A tryptophan flanked by arginines on one helix marked the site on this target, a MarR family transcriptional regulator from Bacteroidota. The binder was a 75-residue minibinder. All structures and outcomes here came from computational prediction, and none was measured at the bench.

Target sequence: MFVETDKDSFDFNQYRTFRERSIGRILWRLKRYTSNFIEPRLHALGYTDFKMSYLMFLANIEESGITNNELAKRACVTKQMMSKIVGLLETAGYIYTEKNPNDSRSSIIFLNERGKELFVSLKACMQEAREKFDLVVGHERMEQVIDTMVELVNKLESEEQ

Starting design: SMTKEEAKEYLEGFSPETRNIILGWLMEPNTDQPIDLDLFVIMVADKTGSDDKEKVRKFLLALGKHAENFFAIYM

Here is the predicted structure of the unmutated complex.
């Protein structure tokens, strides 16, 4: 192991030689590329206030809604923090809330019509990103990559039970 | 500002579960935008029980600046 030459005087680097093949780094770089591809395209379609960070909350909202407590659980935040986030997303114009008819002290969060339209547009933008990847390495190679990753995820998630 | 070494030390002070949650939050968004950064500072401070939001902000800026290295190591 050797020390890097920069001034911050620490070395991440007993793993330096494998870093380019690290799955975490590869996934992060591809996710960053995909997000940077999608966000400006959504802005061009009229979602100019949209931030990709909203998806960690919005993507959990089902057709029948989701309670604020269940969304907080899925996003790994406190109920109090979720209330602040819901206010932000409601102001951003993608959700609305209603009182829970089975418990008037809780609320149910729904996508509004603009939020639903956002997800239709997001799906189209994701398909455009996939077409870009196909142009870079070929459709057949991309299908092999996707098939392998799906198989890996499915098998690993089954083992966690 | 926080160095790479200081940010690594800060992150390693959390449990593996907490590290994975924080890194998972940051996997989705670009954290260098002002509105997203303020949101993530609040979320991380809440998750970790920190009352030092300025240190959390410095940590998140260092994490974003060196994100490729951090995701290579911890993901």
């Amino acid at each position: 192991m050797f020390v890097e030459t920069d001034k911050d005087s620490f070395d991440f680097n007993q793993y330096r030689t494998f870093r380019e093949r690290s799955i975490g780094r590869i996934l992060w770089r591809l996710k960053r590329y995909t997000s940077n591809f999608i966000e400006p395209r959504l802005h061009a379609l009229g979602y100019t206030d949209f931030k990709m960070s909203y998806l960690m909350f919005l993507a959990n909202i089902e057709e029948s809604g989701i309670t604020n407590n269940e969304l907080a659980k899925r996003a790994c935040v406190t109920k109090q923090m979720m209330s602040k986030i819901v206010g932000l997303l409601e102001t951003a114009g993608y959700i609305y809330t209603e009182k829970n008819p089975n418990d008037s002290r809780s609320s149910i969060i729904f996508l509004n019509e603009r939020g639903k339209e956002l997800f239709v547009s997001l799906k189209a933008c994701m398909q455009e990103a996939r077409e870009k990847f196909d142009l870079v390495v070929g459709h057949e190679r991309m299908e092999q990559v996707i098939d392998t990753m799906v198989e890996l995820v499915n098998k690993l998630e089954s083992e966690e039970q | 500002s926080m160095t790479k070494e200081e940010a690594k030390e800060y992150l390693e002070g959390f449990s593996p579960e907490t590290r994975n949650i924080i890194l998972g939050w940051l996997m989705e968004p670009n954290t260098d935008q002002p509105i997203d950064l303020d949101l993530f500072v609040i979320m991380v401070a809440d998750k970790t029980g920190s009352d030092d939001k300025e240190k959390v902000r410095k940590f998140l800026l260092a994490l974003g600046k060196h994100a490729e290295n951090f995701f290579a190591i911890y993901m």

In the starting model, that tryptophan, target W28, lay against M27 of binder helix 2 and against binder A67, E68 and F71, in or just before helix 5. Helix 2 also reached target A75 to V77, while helix 3 met target K51, S53, M56, F57, T78 and M81. Each mutant carried one binder substitution and was compared with the reference, the best design up to that point, initially the starting design.

K8E, in helix 1, was predicted to be deleterious. The lysine had rested against target F12, and with glutamate there the binder could not be placed on the target with confidence. The charge reversal may have disturbed this contact or the binder's own helix, but no reliable structure was available to tell which.

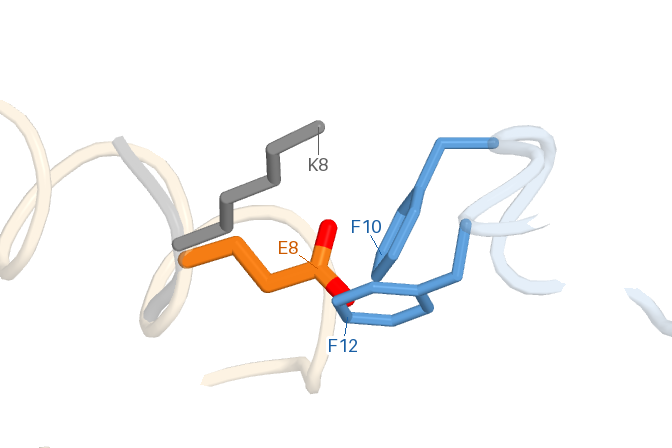
K8E near target F10 and F12, with the mutant laid onto the earlier design's pose; in the close-ups the old side chain is gray, the new one orange and target residues blue. Throughout, dashed lines are the polar contacts of just the one model drawn; a bond that most other predictions lack is treated as absent in the text.

For L26E, in helix 2, the predicted effect was negative. The leucine had only grazed target W28, yet the mutant had no dependable binding pose. So light a contact did not explain the loss; possibly the leucine helped hold the binder's own structure together.

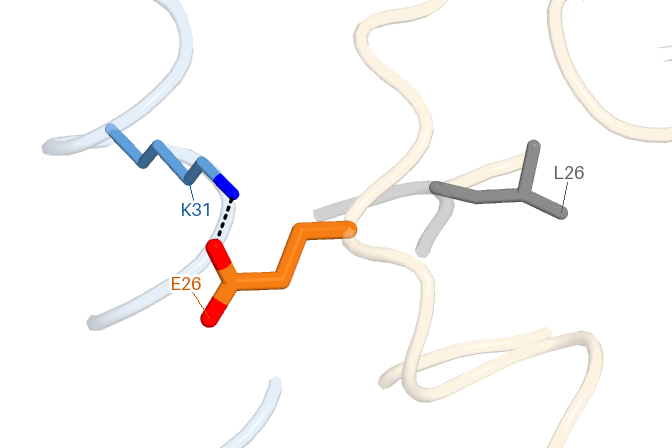
L26E shown with target K31.

F71Y, in helix 5, was predicted to be neutral. Tyrosine lay against target W28 as phenylalanine had. The added hydroxyl was apparently accommodated without finding a partner, and the reference kept F71.

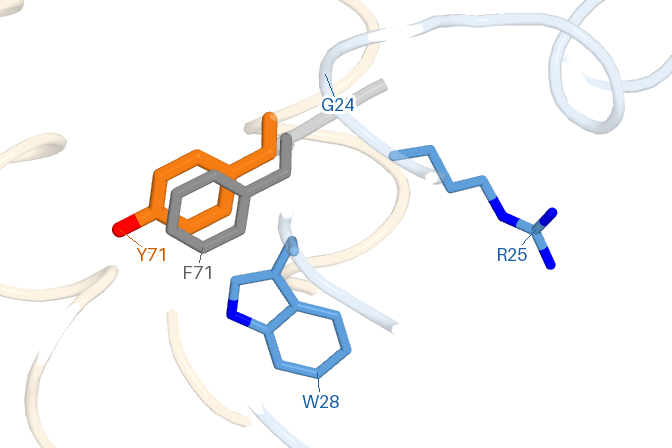
F71Y beside target G24, R25 and W28.

With E68V, also in helix 5, computed binding went down. The glutamate had nestled among target R25, W28 and R29 and formed salt bridges with target R25 and R32, whereas the mutant's placement was uncertain. A short, branched, uncharged side chain cannot pair with arginine, which probably made it a poor match for this basic patch.

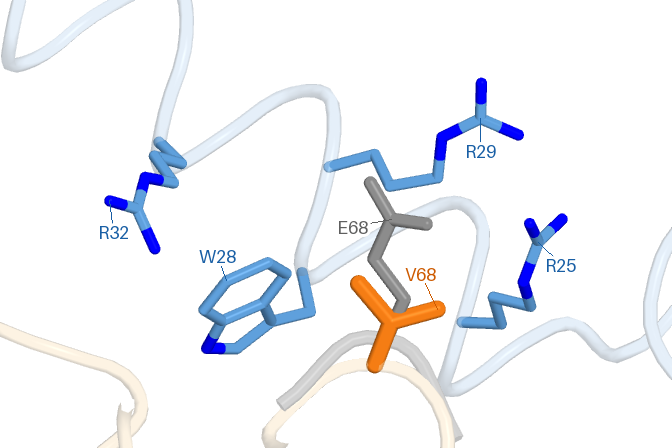
E68V among target R25, W28, R29 and R32.

The helix 2 mutant I21T was predicted to bind worse. Isoleucine had made a nonpolar contact with C76 in a target loop, and no trustworthy complex emerged with threonine. The smaller, more polar side chain may have covered the cysteine less well.

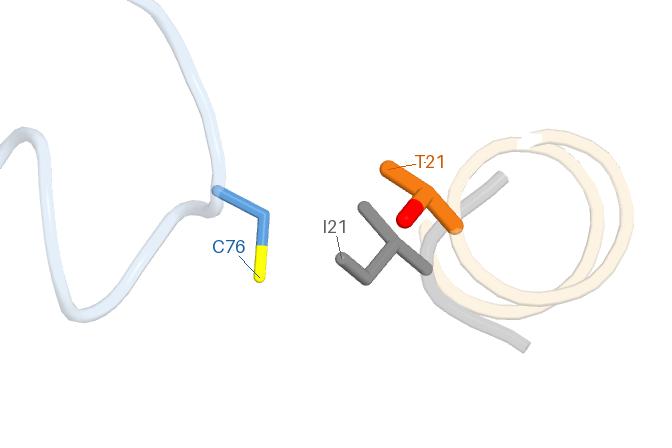
I21T next to target C76.

Q33D, in the loop before helix 3, had a large positive predicted effect. The glutamine had made no consistent contact with the target. Aspartate lay against target K51 and formed a salt bridge with it, and binder E28 gained a contact with target S53. The new carboxylate also came near the like charge of target E39, but pairing with the lysine seemed to outweigh that repulsion. This mutant became the reference.

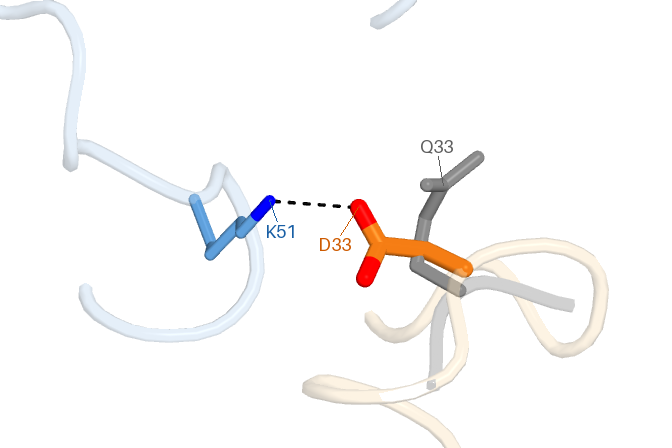
Q33D shown with target K51.

With I35E, in helix 3, computed binding went up sharply. Isoleucine had simply touched target K51; glutamate kept that contact and added a salt bridge, so a better charge match was the likely cause. The wider interface shifted too. Binder L26 met target W28, binder N30 hydrogen-bonded to target E39, and binder D36 bonded to the backbone of target M52. Binder E28, E68 and A72 lost their contacts with target S53, W28 and S22, respectively. Q33D/I35E was carried forward as the reference.

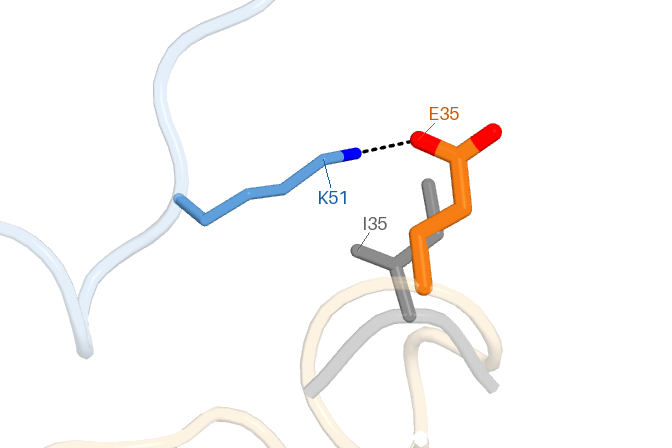
I35E beside target K51.

N69D, in helix 5, left computed binding about level. Asparagine had touched target F12 and hydrogen-bonded to target R19, and aspartate exchanged these for a salt bridge with the same arginine. The trade appeared to be even, so the substitution was not kept.

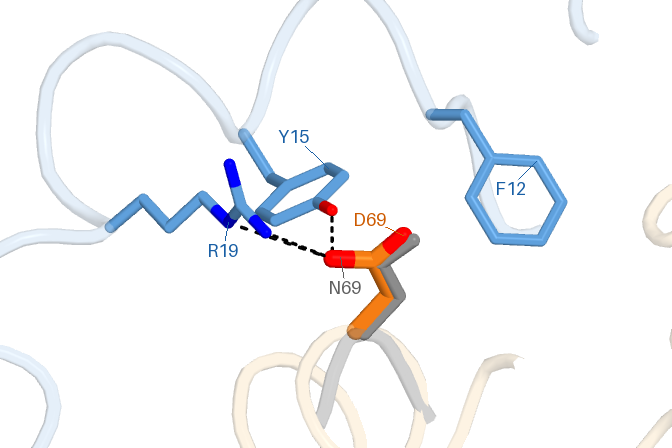
N69D with target F12, Y15 and R19.

The predicted effect of I73E, further along helix 5, was neutral. Isoleucine had sat against target F2, F10 and F12, whereas glutamate found no lasting partner. The hydrogen bond from the backbone of binder P29 to target R32 also disappeared. This suggested that contact between position 73 and the target's N-terminal phenylalanines contributed little.

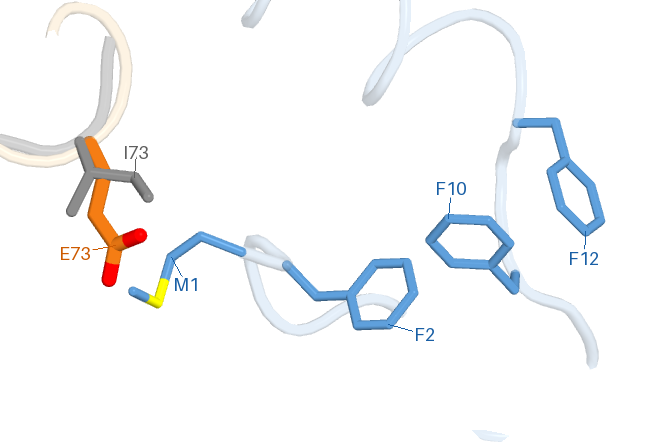
I73E near target M1, F2, F10 and F12.

N30K, in the loop after helix 2, was predicted to be deleterious. The asparagine's hydrogen bond to target E39 became a salt bridge, and the lysine also hydrogen-bonded to target N36. Elsewhere, binder M27, F40 and E68 gained contacts, while binder L26 left target W28 and the P29 backbone lost its bond to target R32. These mostly favorable-looking changes did not account for the result, and N30 stayed.

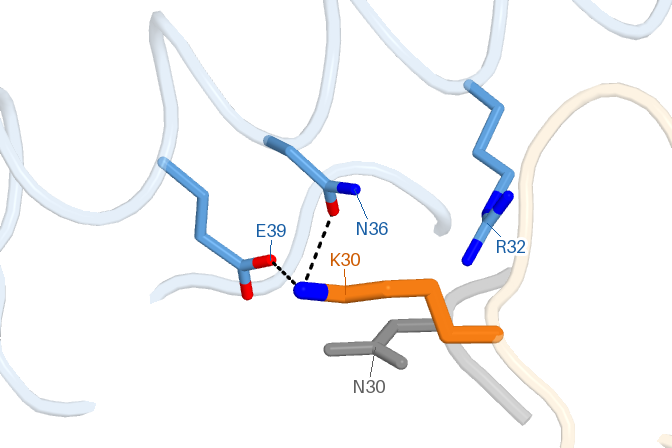
N30K with target R32, N36 and E39.

The helix 1 mutant K4R was predicted to bind about as well as the reference. Lysine had leaned on target F12, and arginine only brushed it. With the positive charge preserved, loosening this contact seemed to cost little.

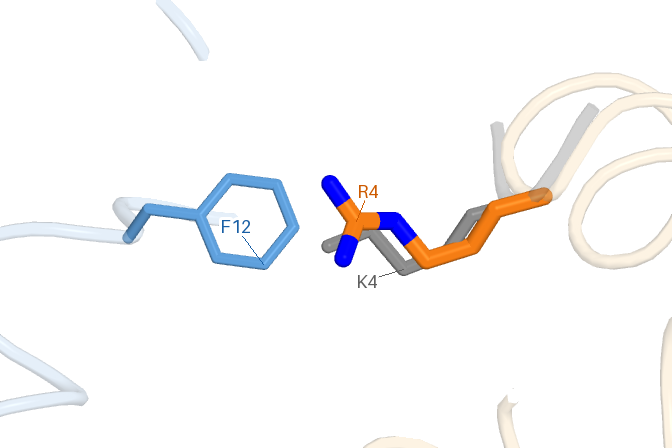
K4R next to target F12.

P29F, in the loop after helix 2, was predicted to be beneficial. Proline had offered a backbone hydrogen bond to target R32; phenylalanine instead settled against target S53 and M56. An aromatic ring suits the flexible, nonpolar side chain of methionine, and covering it plausibly supplied the gain. Binder M27, M43 and E68 also picked up target L27, I85 and W28, respectively. Binder L26 and N30 lost their contacts with target W28 and E39, and binder E35 retained only its salt bridge to target K51. The reference became P29F/Q33D/I35E.

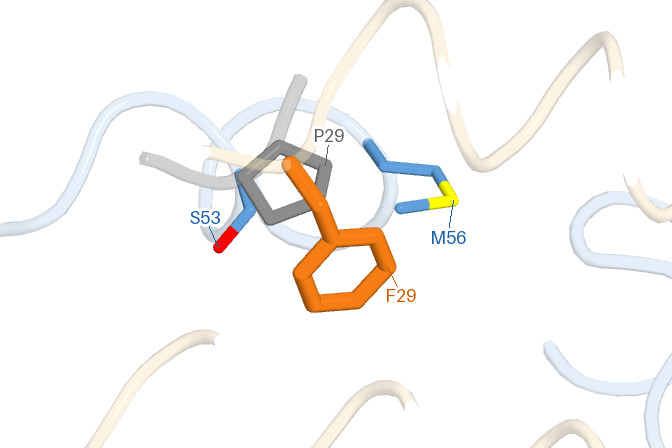
P29F beside target S53 and M56.

For A72E, in helix 5, the predicted effect was neutral. Alanine had touched target R25, whereas glutamate lay along target R19 without forming a salt bridge. Binder M75 gained a contact with target G24, and binder N69 lost its hydrogen bond to target R19. These changes may have cancelled out.

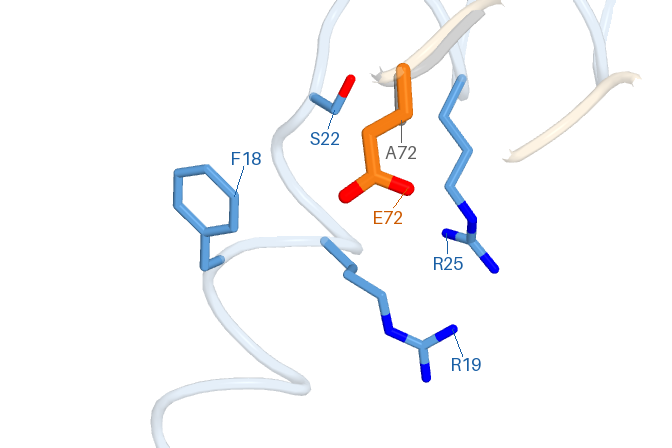
A72E with target F18, R19, S22 and R25.

A72F, at the same position, left computed binding essentially unchanged. The ring kept the alanine's contact with target R25 and spread across target Y15, F18, R19 and S22, while binder N69 again lost its bond to target R19. Small, acidic and aromatic residues had fared alike, suggesting a permissive position where extra contact brought no net benefit. The reference kept alanine.

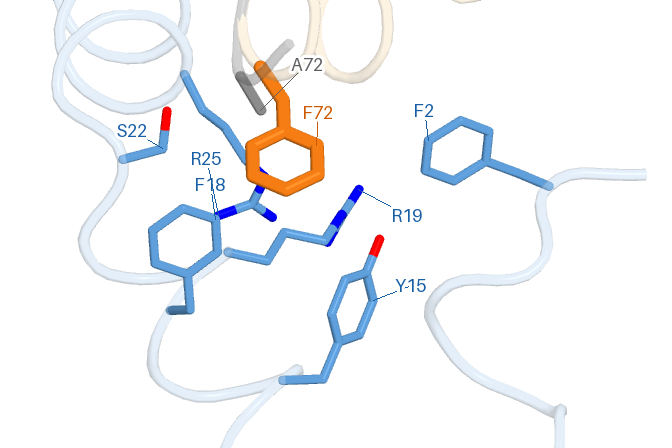
A72F among target F2, Y15, F18, R19, S22 and R25.

A67L, in the loop just before helix 5, had a negative predicted effect. Both alanine and leucine touched target W28. Binder D46 gained packing against target T78, and the bond from binder N69 to target R19 was lost. That bond had gone without penalty in the position 72 mutants, so crowding beside the tryptophan seemed a likelier cause, although the contacts did not show it directly.

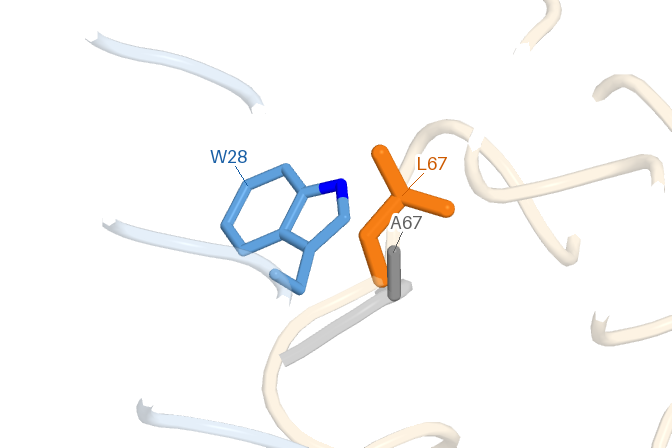
A67L next to target W28.

F71L, in helix 5, was predicted to be neutral. Leucine preserved the phenylalanine's contacts with target G24 and W28, though binder A72 slipped away from target R25. Together with F71Y, this implied that a sizeable side chain with nonpolar surface was sufficient here, aromatic or not.

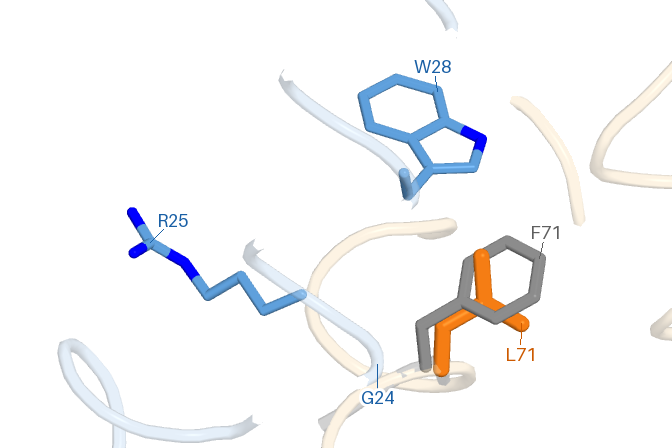
F71L with target G24, R25 and W28.

Computed binding held roughly steady with M27Q, in helix 2. Methionine had fitted against target L27, W28 and K31, while glutamine only skimmed target W28, K31 and R32. The thinner contact did not explain the level outcome, unless the methionine had contributed less than its position suggested. The reference was unchanged.

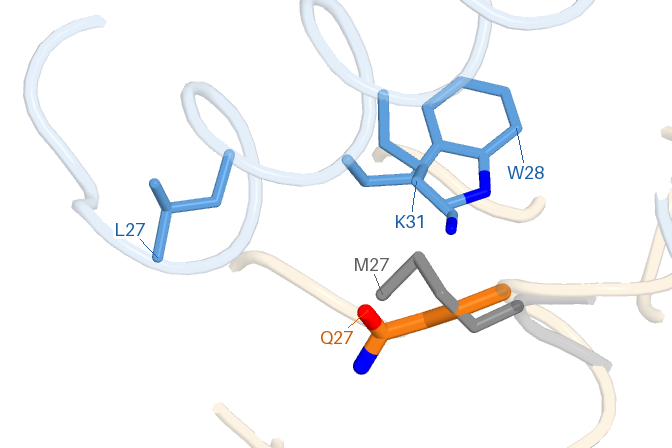
M27Q near target L27, W28 and K31.

The helix 3 mutant M43E was predicted to bind much worse. Methionine had occupied a hydrophobic patch formed by target F57, M81 and I85. Glutamate stayed on M81 but left the others for target V77 and T78, hydrogen-bonding to the threonine's side chain and backbone. Binder I21 and W25 both lost target C76, and W25 lost its bond to the backbone of target A75. New contacts from binder F29 to target F57, and from binder E35 to target K51 and Y54, did not compensate. The charge was probably ill suited to the nonpolar patch and, in reaching polar partners, may have unseated helix 2.

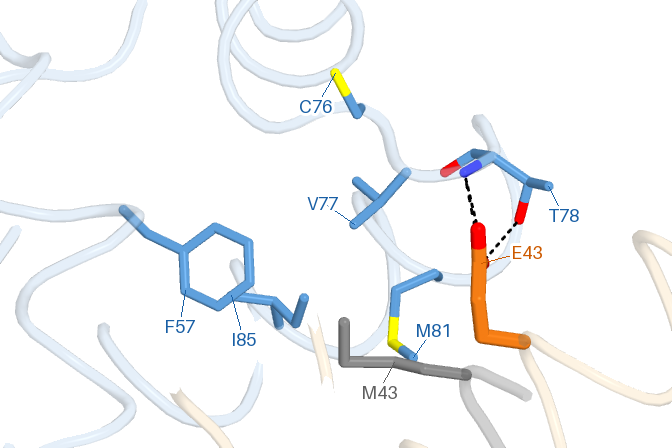
M43E among target F57, C76, V77, T78, M81 and I85.

E68D, in helix 5, had a neutral predicted effect and was not kept. The shorter aspartate gave up the glutamate's contacts with target W28 and R29, but kept both the packing and the salt bridge with target R25 and added a bridge to target R19. Set beside E68V, this suggested that negative charge mattered more here than side-chain length.

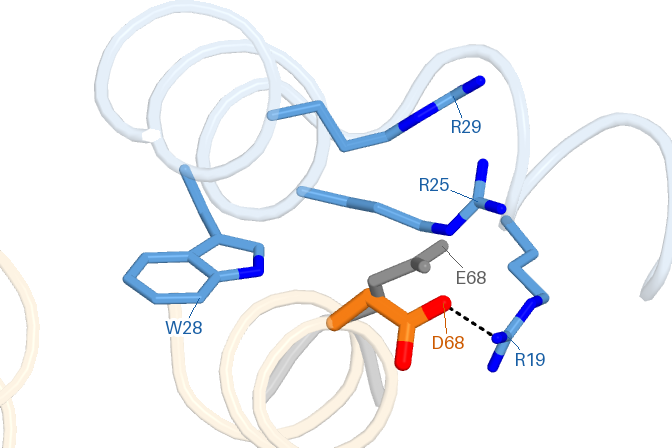
E68D with target R19, R25, W28 and R29.

The best design overall was P29F/Q33D/I35E. It was predicted to bind far better than the starting design, and its interface was modelled with confidence.

Final design: SMTKEEAKEYLEGFSPETRNIILGWLMEFNTDDPEDLDLFVIMVADKTGSDDKEKVRKFLLALGKHAENFFAIYM

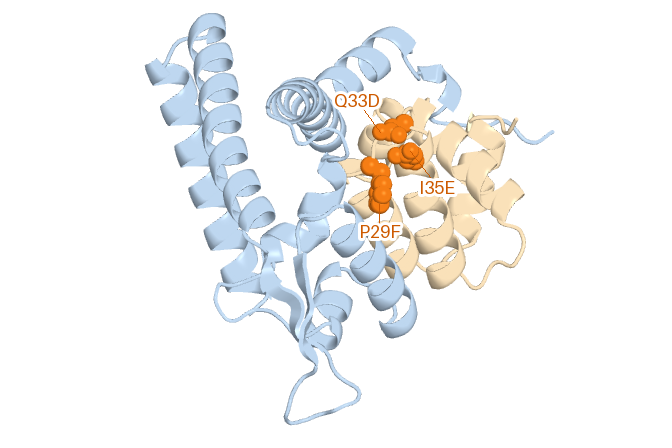
The whole final complex, with the target pale blue, the binder pale orange and the side chains of P29F/Q33D/I35E as orange spheres.

Against this target, the predictions favored acidic side chains at binder positions 33 and 35, both paired with target K51, and an acid of either length at 68, facing target R25. They also favored nonpolar side chains in specific places: phenylalanine at 29 against target S53 and M56, methionine at 43 against target F57, M81 and I85, and isoleucine at 21 against target C76. Beside target W28, a small alanine was preferred at binder position 67, while 71 accepted phenylalanine, tyrosine or leucine. Binder W25, E28, D36, I42, D46 and K47 also lined the final interface but were not varied, and positions 4, 27, 69, 72 and 73 tolerated the substitutions tried without gain.

What the predictions disfavored most was an acid at binder position 43, in the hydrophobic patch. They also argued against valine at 68, threonine at 21, a bulkier leucine at 67, lysine at 30 and glutamate at 8 or 26. A new salt bridge or a broader contact did not by itself raise predicted binding; the gains all came from matching side-chain chemistry to the target stretch from K51 to M56.